The site on this bacterial O-acetyl-ADP-ribose deacetylase, a macrodomain protein, poses a mixed chemical problem. A strand offers backbone hydrogen bonds, while the helix beside it sets nonpolar side chains next to a tyrosine and an aspartate. Here an 87-residue minibinder has to fit both surfaces. All structures and outcomes below are model predictions, not experimental results.

Target sequence: MAIHYVVGDATSPIGSGSKVIAHICNNQGYWGKGFVMALSKKWPFIRDEYKKWYYNNNDTFKLGAVLALPVGENILVANIIGQEGIYKDKEGNPPIRYDELKTGLFYLTDLICAMRTNMPTSVHMPRIGCGLAGGEWKIVEPIIESTLCEAGIEVYVYDLK

Starting binder: MKRTVLVIELSKDGKAKVVDKNTGEIIDAKLDKNNEIKFKHKGEEITVKLGEYPVGVKAKGKIKLVAMLKELDPETDNIKIILVFEE

In silico complex, binder last:
């Protein structure tokens, strides 16, 4: 399958069928800038569930982990923990963790393939990991291709313009 | 690395059906009065506490919960919970 590029808002995914909005989260409980704000403006409970996931201090909140939540209208939001904090480290490395984002996208593939539905499921995202997480799309795009696309999942990537 | 994918379908009457997507094994369970679904799978005791999802999922063995999905089936109003574990 190929990646489809769309001018639009990933929180209003196009098309029919079952839709998953995928986005990157940090591992430190921060929810205050970037694409997450568009999500919580539409669905405030997603931020609450992310915070509960972080603060309950269990061993499930870690790099690579995925929490997918229904928001109605056959839409799920997938929170993928793919960045270490929100700042560059002492060496200037950005917070994105490409290997753990890849692992999370494999887990998302498992979740989608286990869904029973009469309609296909598509994944919709911003340029995931390439905003405040500091990722480069030339690195992230092949990760998406080798995970979601290789599993036969249609992917839509949204730019605002 | 081995991943186990379990699908839990909870009916409005409190009956739960757990399917291992890798093996096809089916486990009958139920939602109890404590709002929990409890079952054994491959020697692991797994508890899913509704209302505390995702953090209400407990496993006592060596498996680690790595991914979770919850959805509502619009045709049946059943709750579907999908869990991915790694050993």
């Amino acid at each position: 399958m190929a990646i489809h590029y769309v001018v639009g808002d990933a929180t209003s995914p196009i098309g029919s069928g079952s839709k998953v909005i995928a986005h990157i989260c940090n591992n430190q409980g921060y929810w205050g800038k970037g694409f997450v704000m568009a999500l919580s403006k539409k669905w405030p409970f997603i931020r609450d569930e992310y915070k509960k996931w972080y603060y309950n201090n269990n061993d499930t909140f870690k790099l690579g982990a995925v929490l997918a939540l229904p928001v109605g209208e056959n839409i799920l939001v997938a929170n993928i923990i793919g960045q270490e904090g929100i700042y560059k480290d002492k060496e200037g490395n950005p917070p994105i963790r490409y290997d753990e984002l890849k692992t999370g996208l494999f887990y998302l593939t498992d979740l989608i393939c286990a869904m029973r539905t009469n309609m296909p499921t598509s994944v919709h995202m911003p340029r995931i990991g390439c905003g405040l997480a500091g990722g480069e799309w030339k690195i992230v795009e092949p990760i998406i291709e080798s995970t979601l696309c290789e599993a036969g999942i249609e992917v839509y990537v949204y730019d605002l313009k | 690395m081995k991943r186990t994918v379990l699908v839990i379908e909870l009916s409005k009457d409190g009956k739960a059906k757990v399917v291992d997507k890798n093996t096809g094994e089916i486990i009958d369970a139920k939602l109890d009065k404590n709002n929990e679904i409890k079952f054994k799978h491959k020697g692991e005791e797994i508890t899913v506490k509704l209302g505390e999802y995702p953090v209400g999922v407990k496993a006592k063995g060596k498996i680690k919960l790595v991914a979770m999905l919850k959805e509502l089936d619009p045709e049946t109003d059943n709750i579907k919970i999908i869990l991915v574990f790694e050993e």

Binder strand 7 pairs with the target strand at Val66 and Ala68, and binder strands 1 and 8 face the target helix around Tyr107, Asp110 and Leu111. Each trial is compared with the reference, the best design so far, beginning with the starting binder.

Trial 1 makes Val84Ser in binder strand 8, where valine rests on target Leu111. The variant ranks worse. Serine hydrogen-bonds to target Asp110 and touches Tyr107 but leaves Leu111, and binder Glu86 loses its hold on Tyr107. The new polar contact probably does not repay these losses.

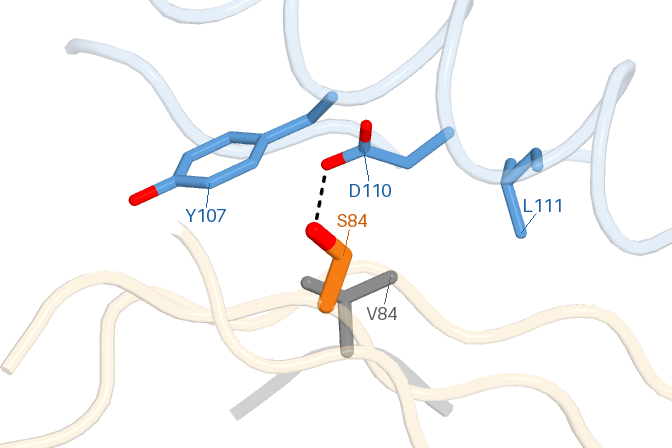
Val84Ser, with the old side chain in gray, the new one in orange, and target Tyr107, Asp110 and Leu111 in blue. In every panel, a dashed line is a polar contact in that particular model; the description keeps to bonds found in a majority of the models.

Trial 2, Ala67Leu, enlarges a binder strand 7 residue lying against target Tyr107 and Leu111. The change is predicted to be severely damaging. No reliable bound arrangement emerges, so there are no new contacts to read. A space that suits a methyl group may be too tight for leucine.

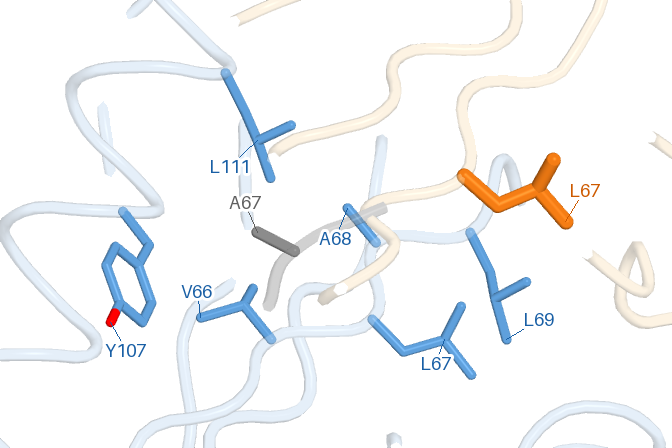
Ala67Leu laid onto the reference pose, with target Val66 through Leu69, Tyr107 and Leu111.

In trial 3, Glu86Asp shortens a binder strand 8 side chain that both hydrogen-bonds to target Tyr107 and lies against it. A weaker binder is expected. Aspartate keeps the hydrogen bond but not the packing, which suggests that glutamate's extra methylene supplies useful reach.

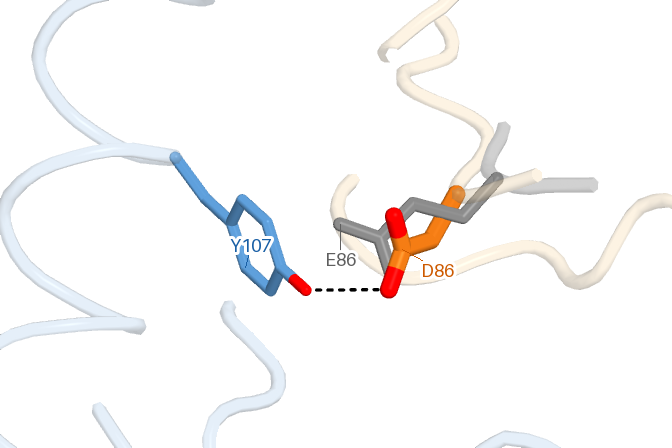
Glu86Asp beside target Tyr107.

Trial 4 places Lys21Leu in a binder loop, where lysine touches target Ala114. It ranks worse than the reference. Leucine touches the same alanine, so its greater hydrophobicity finds no new partner. Binder Lys64 also comes near target Lys62, but the contacts give no clear cause.

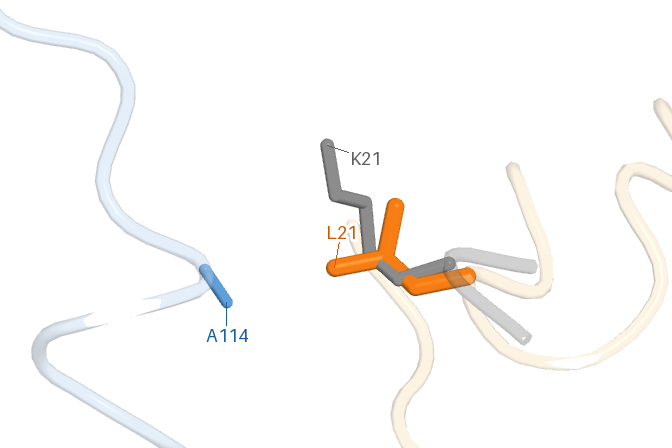
Lys21Leu next to target Ala114.

Trial 5 is Val66Ile in strand 7. The binder's valine pairs through its backbone with the target's own Val66 and leans on target Tyr107. The variant ranks far worse. Isoleucine keeps both interactions, yet binder Pro54, Leu69 and Glu86 lose their packing against target Trp53, Leu111 and Tyr107, respectively. The added methyl group may shift how the binder sits.

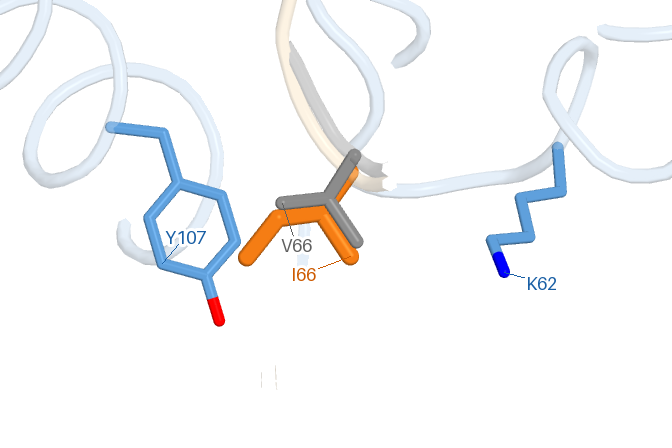
Val66Ile with target Lys62 and Tyr107.

Trial 6, Glu71Arg, reverses a charge in binder strand 7, where glutamate only grazes target Pro70, Leu76 and Met115. The change is predicted to be tolerated, with no real gain, and the reference stays. Arginine settles against Pro70, but the sign of the charge here seems to matter little.

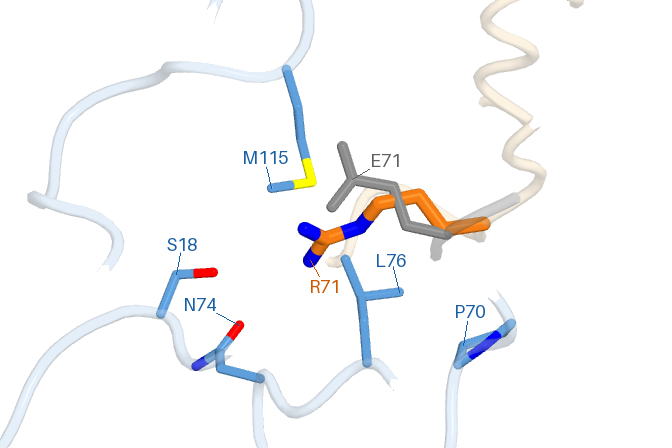
Glu71Arg near target Pro70, Leu76 and Met115.

Trial 7 makes Arg3His in binder strand 1. Arginine lies against target Tyr107 and Asp110 and forms a salt bridge with the latter. This variant is expected to be a much weaker binder. Histidine still touches Asp110 and hydrogen-bonds to it, but loses the salt bridge and Tyr107. A short, mostly neutral ring probably cannot replace a long cation.

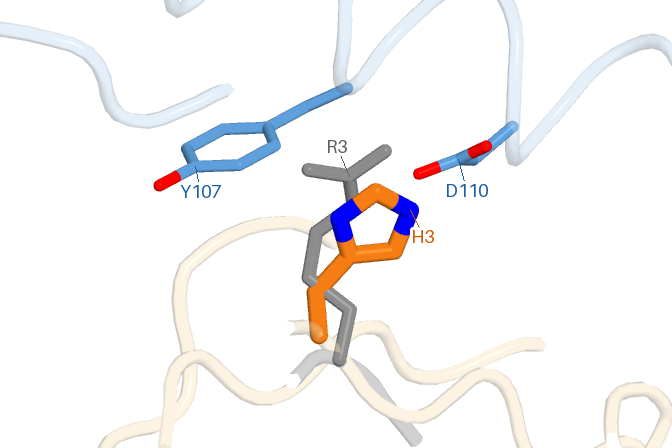
Arg3His facing target Tyr107 and Asp110.

In trial 8, Arg3Tyr replaces the same bridging arginine with a phenol. It ranks far worse. Tyrosine keeps contact with target Tyr107 but abandons Asp110. As with histidine, binder Leu69 and Glu86 also lose packing on the target helix. Engaging just one of arginine's partners appears insufficient.

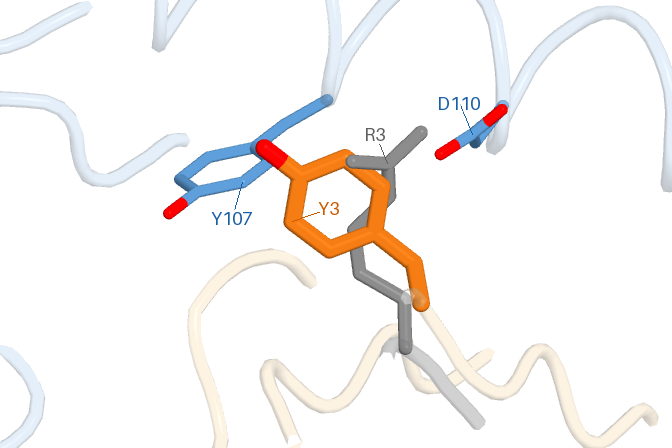
Arg3Tyr facing target Tyr107 and Asp110.

Trial 9 places Pro54Thr in a binder loop, where proline rests on target Trp53 and Leu67. The variant ranks better and becomes the reference. Threonine itself only brushes target Glu49, Leu67 and Leu69. Elsewhere, binder Tyr53 gains target Phe45 and binder Leu69 gains target Pro70, although some helix contacts lapse and binder Lys64 approaches target Lys62. Removing proline's backbone constraint may let the loop and its neighbours settle more favorably.

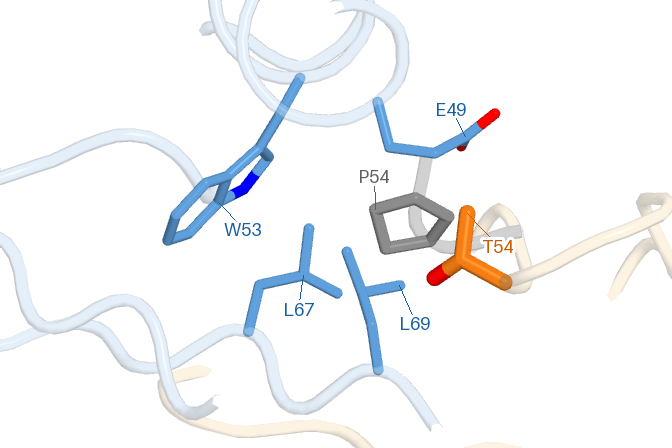
Pro54Thr among target Glu49, Trp53, Leu67 and Leu69.

Trial 10, Glu75Gln, neutralizes a binder loop residue with no lasting target contact. The ranking is essentially unchanged, and the change is not kept. Glutamine skims target Asn118, probably too lightly to matter.

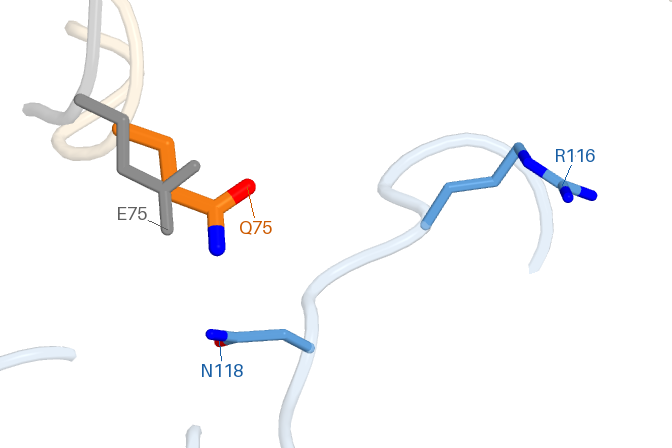
Glu75Gln near target Arg116 and Asn118.

Trial 11 makes Val66Tyr at the binder valine that pairs with the target strand and touches target Tyr107. The change is predicted to be damaging. Tyrosine preserves those interactions and also reaches target Gly64 and Thr103. The contacts alone do not explain the drop, though extra bulk may strain the fit beside the paired strands.

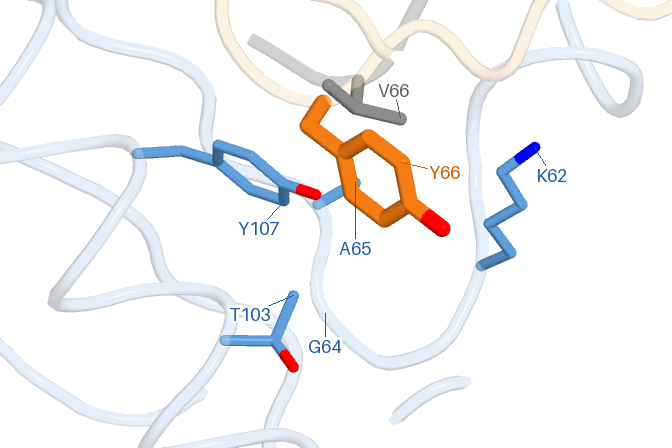
Val66Tyr with target Lys62, Gly64, Ala65, Thr103 and Tyr107.

Trial 12 is Met68Gln in binder strand 7. In the reference, methionine touches target Trp53 and Leu67, while its backbone hydrogen-bonds to target Val66 and Ala68. The change is predicted to be advantageous, making Pro54Thr+Met68Gln the reference. Glutamine retains the backbone bonds and Leu67 but gives up Trp53. No added contact accounts for the gain; perhaps an amide suits a partly solvated position better.

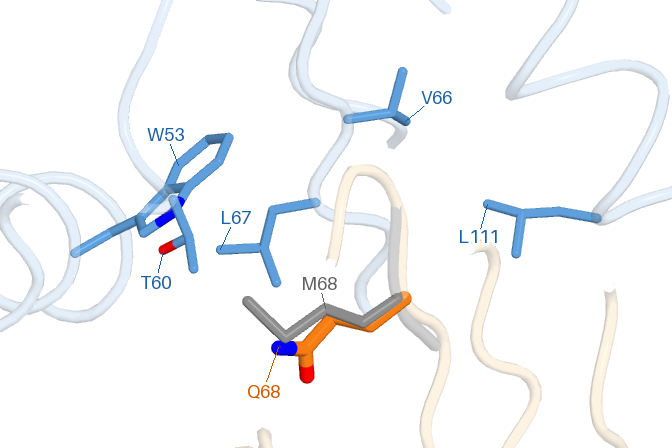
Met68Gln with target Trp53, Thr60, Val66, Leu67 and Leu111.

In trial 13, Ile82Leu moves a branch point in binder strand 8, where isoleucine meets target Leu111, Ala114 and Met115. The variant ranks about level with the reference, so isoleucine stays. Leucine meets the same residues, suggesting that this nonpolar patch accepts either shape.

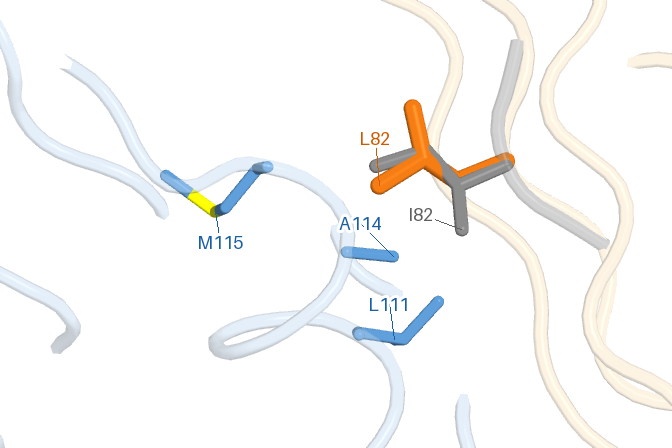
Ile82Leu against target Leu111, Ala114 and Met115.

Trial 14, Thr54Ser, trims the binder loop threonine, which in the current reference rests on target Leu67. The change is predicted to be tolerated but brings no gain and is not kept. Serine makes only glancing contact with target Glu49 and Leu67. This fits the idea that losing proline matters more than close packing here.

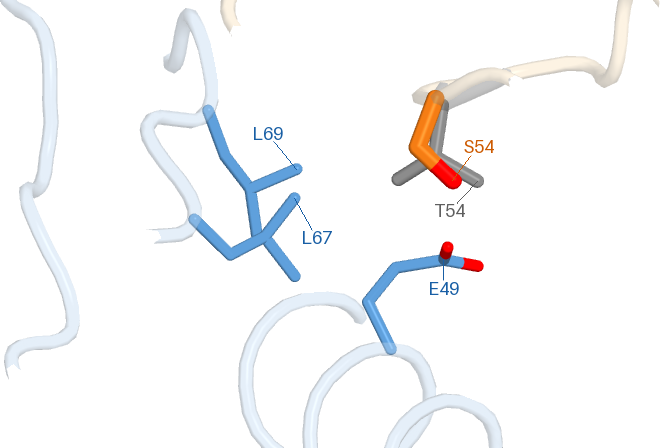
Thr54Ser near target Glu49, Leu67 and Leu69.

Trial 15 makes Val66Tyr with Gln68 now in the binder, where valine still pairs with the target strand and touches target Tyr107. A much weaker binder is expected. Tyrosine keeps both interactions and now lies against target Lys62, while binder Glu86 loses its packing on Tyr107. Crowding is again plausible, since every enlargement tried here ranks below valine.

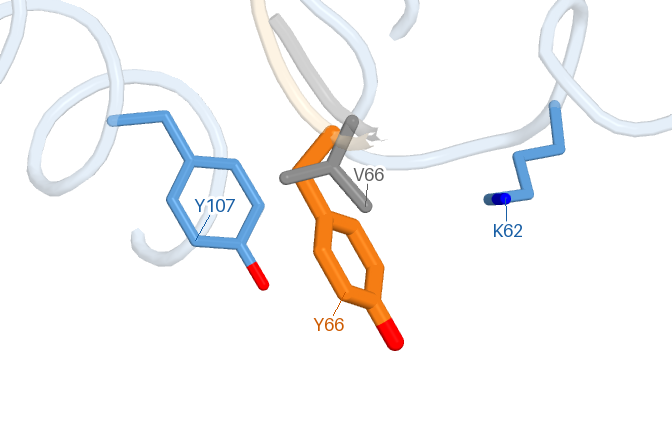
Val66Tyr with target Lys62 and Tyr107.

Trial 16, Arg3Trp, replaces the binder arginine that bridges to target Asp110 and touches Tyr107. It ranks worse. Tryptophan covers target Phe106, Tyr107 and Asp110 and hydrogen-bonds to the aspartate. Binder Asp73 and Glu86 gain salt bridges to target Arg116 and Lys62, respectively, though Glu86 no longer lies against Tyr107. Reaching both of arginine's partners may explain why the penalty is milder than with histidine or tyrosine, but the positive charge is still missing.

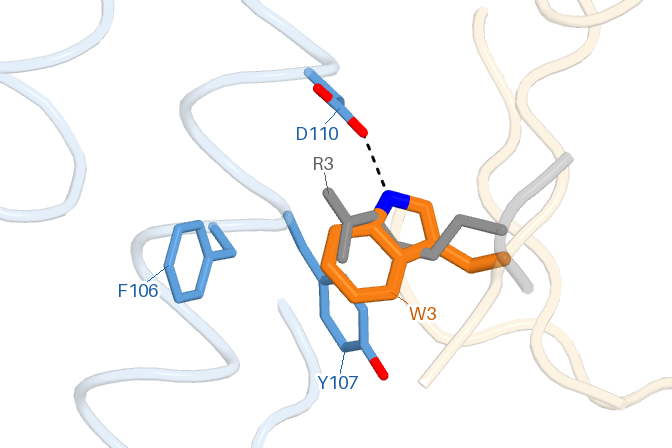
Arg3Trp facing target Phe106, Tyr107 and Asp110.

The best design overall is Pro54Thr+Met68Gln. It ranks far better than the starting binder, and its interface is predicted with confidence.

Final binder: MKRTVLVIELSKDGKAKVVDKNTGEIIDAKLDKNNEIKFKHKGEEITVKLGEYTVGVKAKGKIKLVAQLKELDPETDNIKIILVFEE

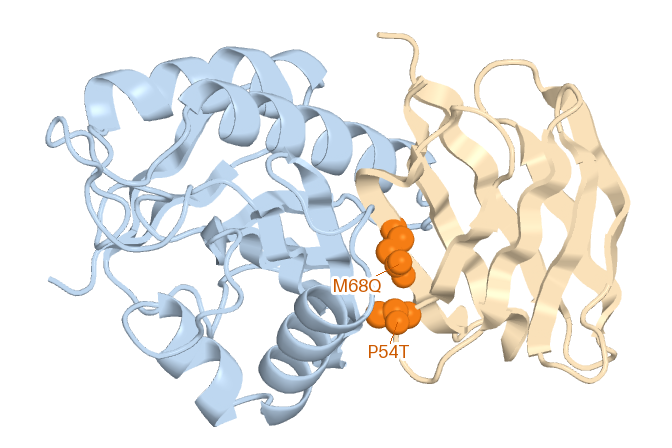
The final complex, with the target in pale blue, the binder in pale orange, and the side chains changed by Pro54Thr+Met68Gln as orange spheres.

For this target, the predictions favor a binder whose positions 66 and 68 pair with the target strand through the backbone, with compact side chains, Val66 and Ala67, facing the helix. Binder Arg3 should supply a long, positive partner for target Asp110, and binder Glu86 the reach to both touch and hydrogen-bond to target Tyr107. The nonpolar surface around target Leu111 and Met115 is covered by binder Leu69, Val84 and either isoleucine or leucine at 82. On the binder's side nearest target Leu67, the predictions prefer threonine or serine to proline at 54 and glutamine to methionine at 68, while positions 71 and 75 are indifferent to the changes tried. They disfavor enlarging binder positions 66 or 67, exchanging Arg3 for an aromatic ring, shortening Glu86, and placing serine at 84 or leucine at 21, even where such a change adds contacts.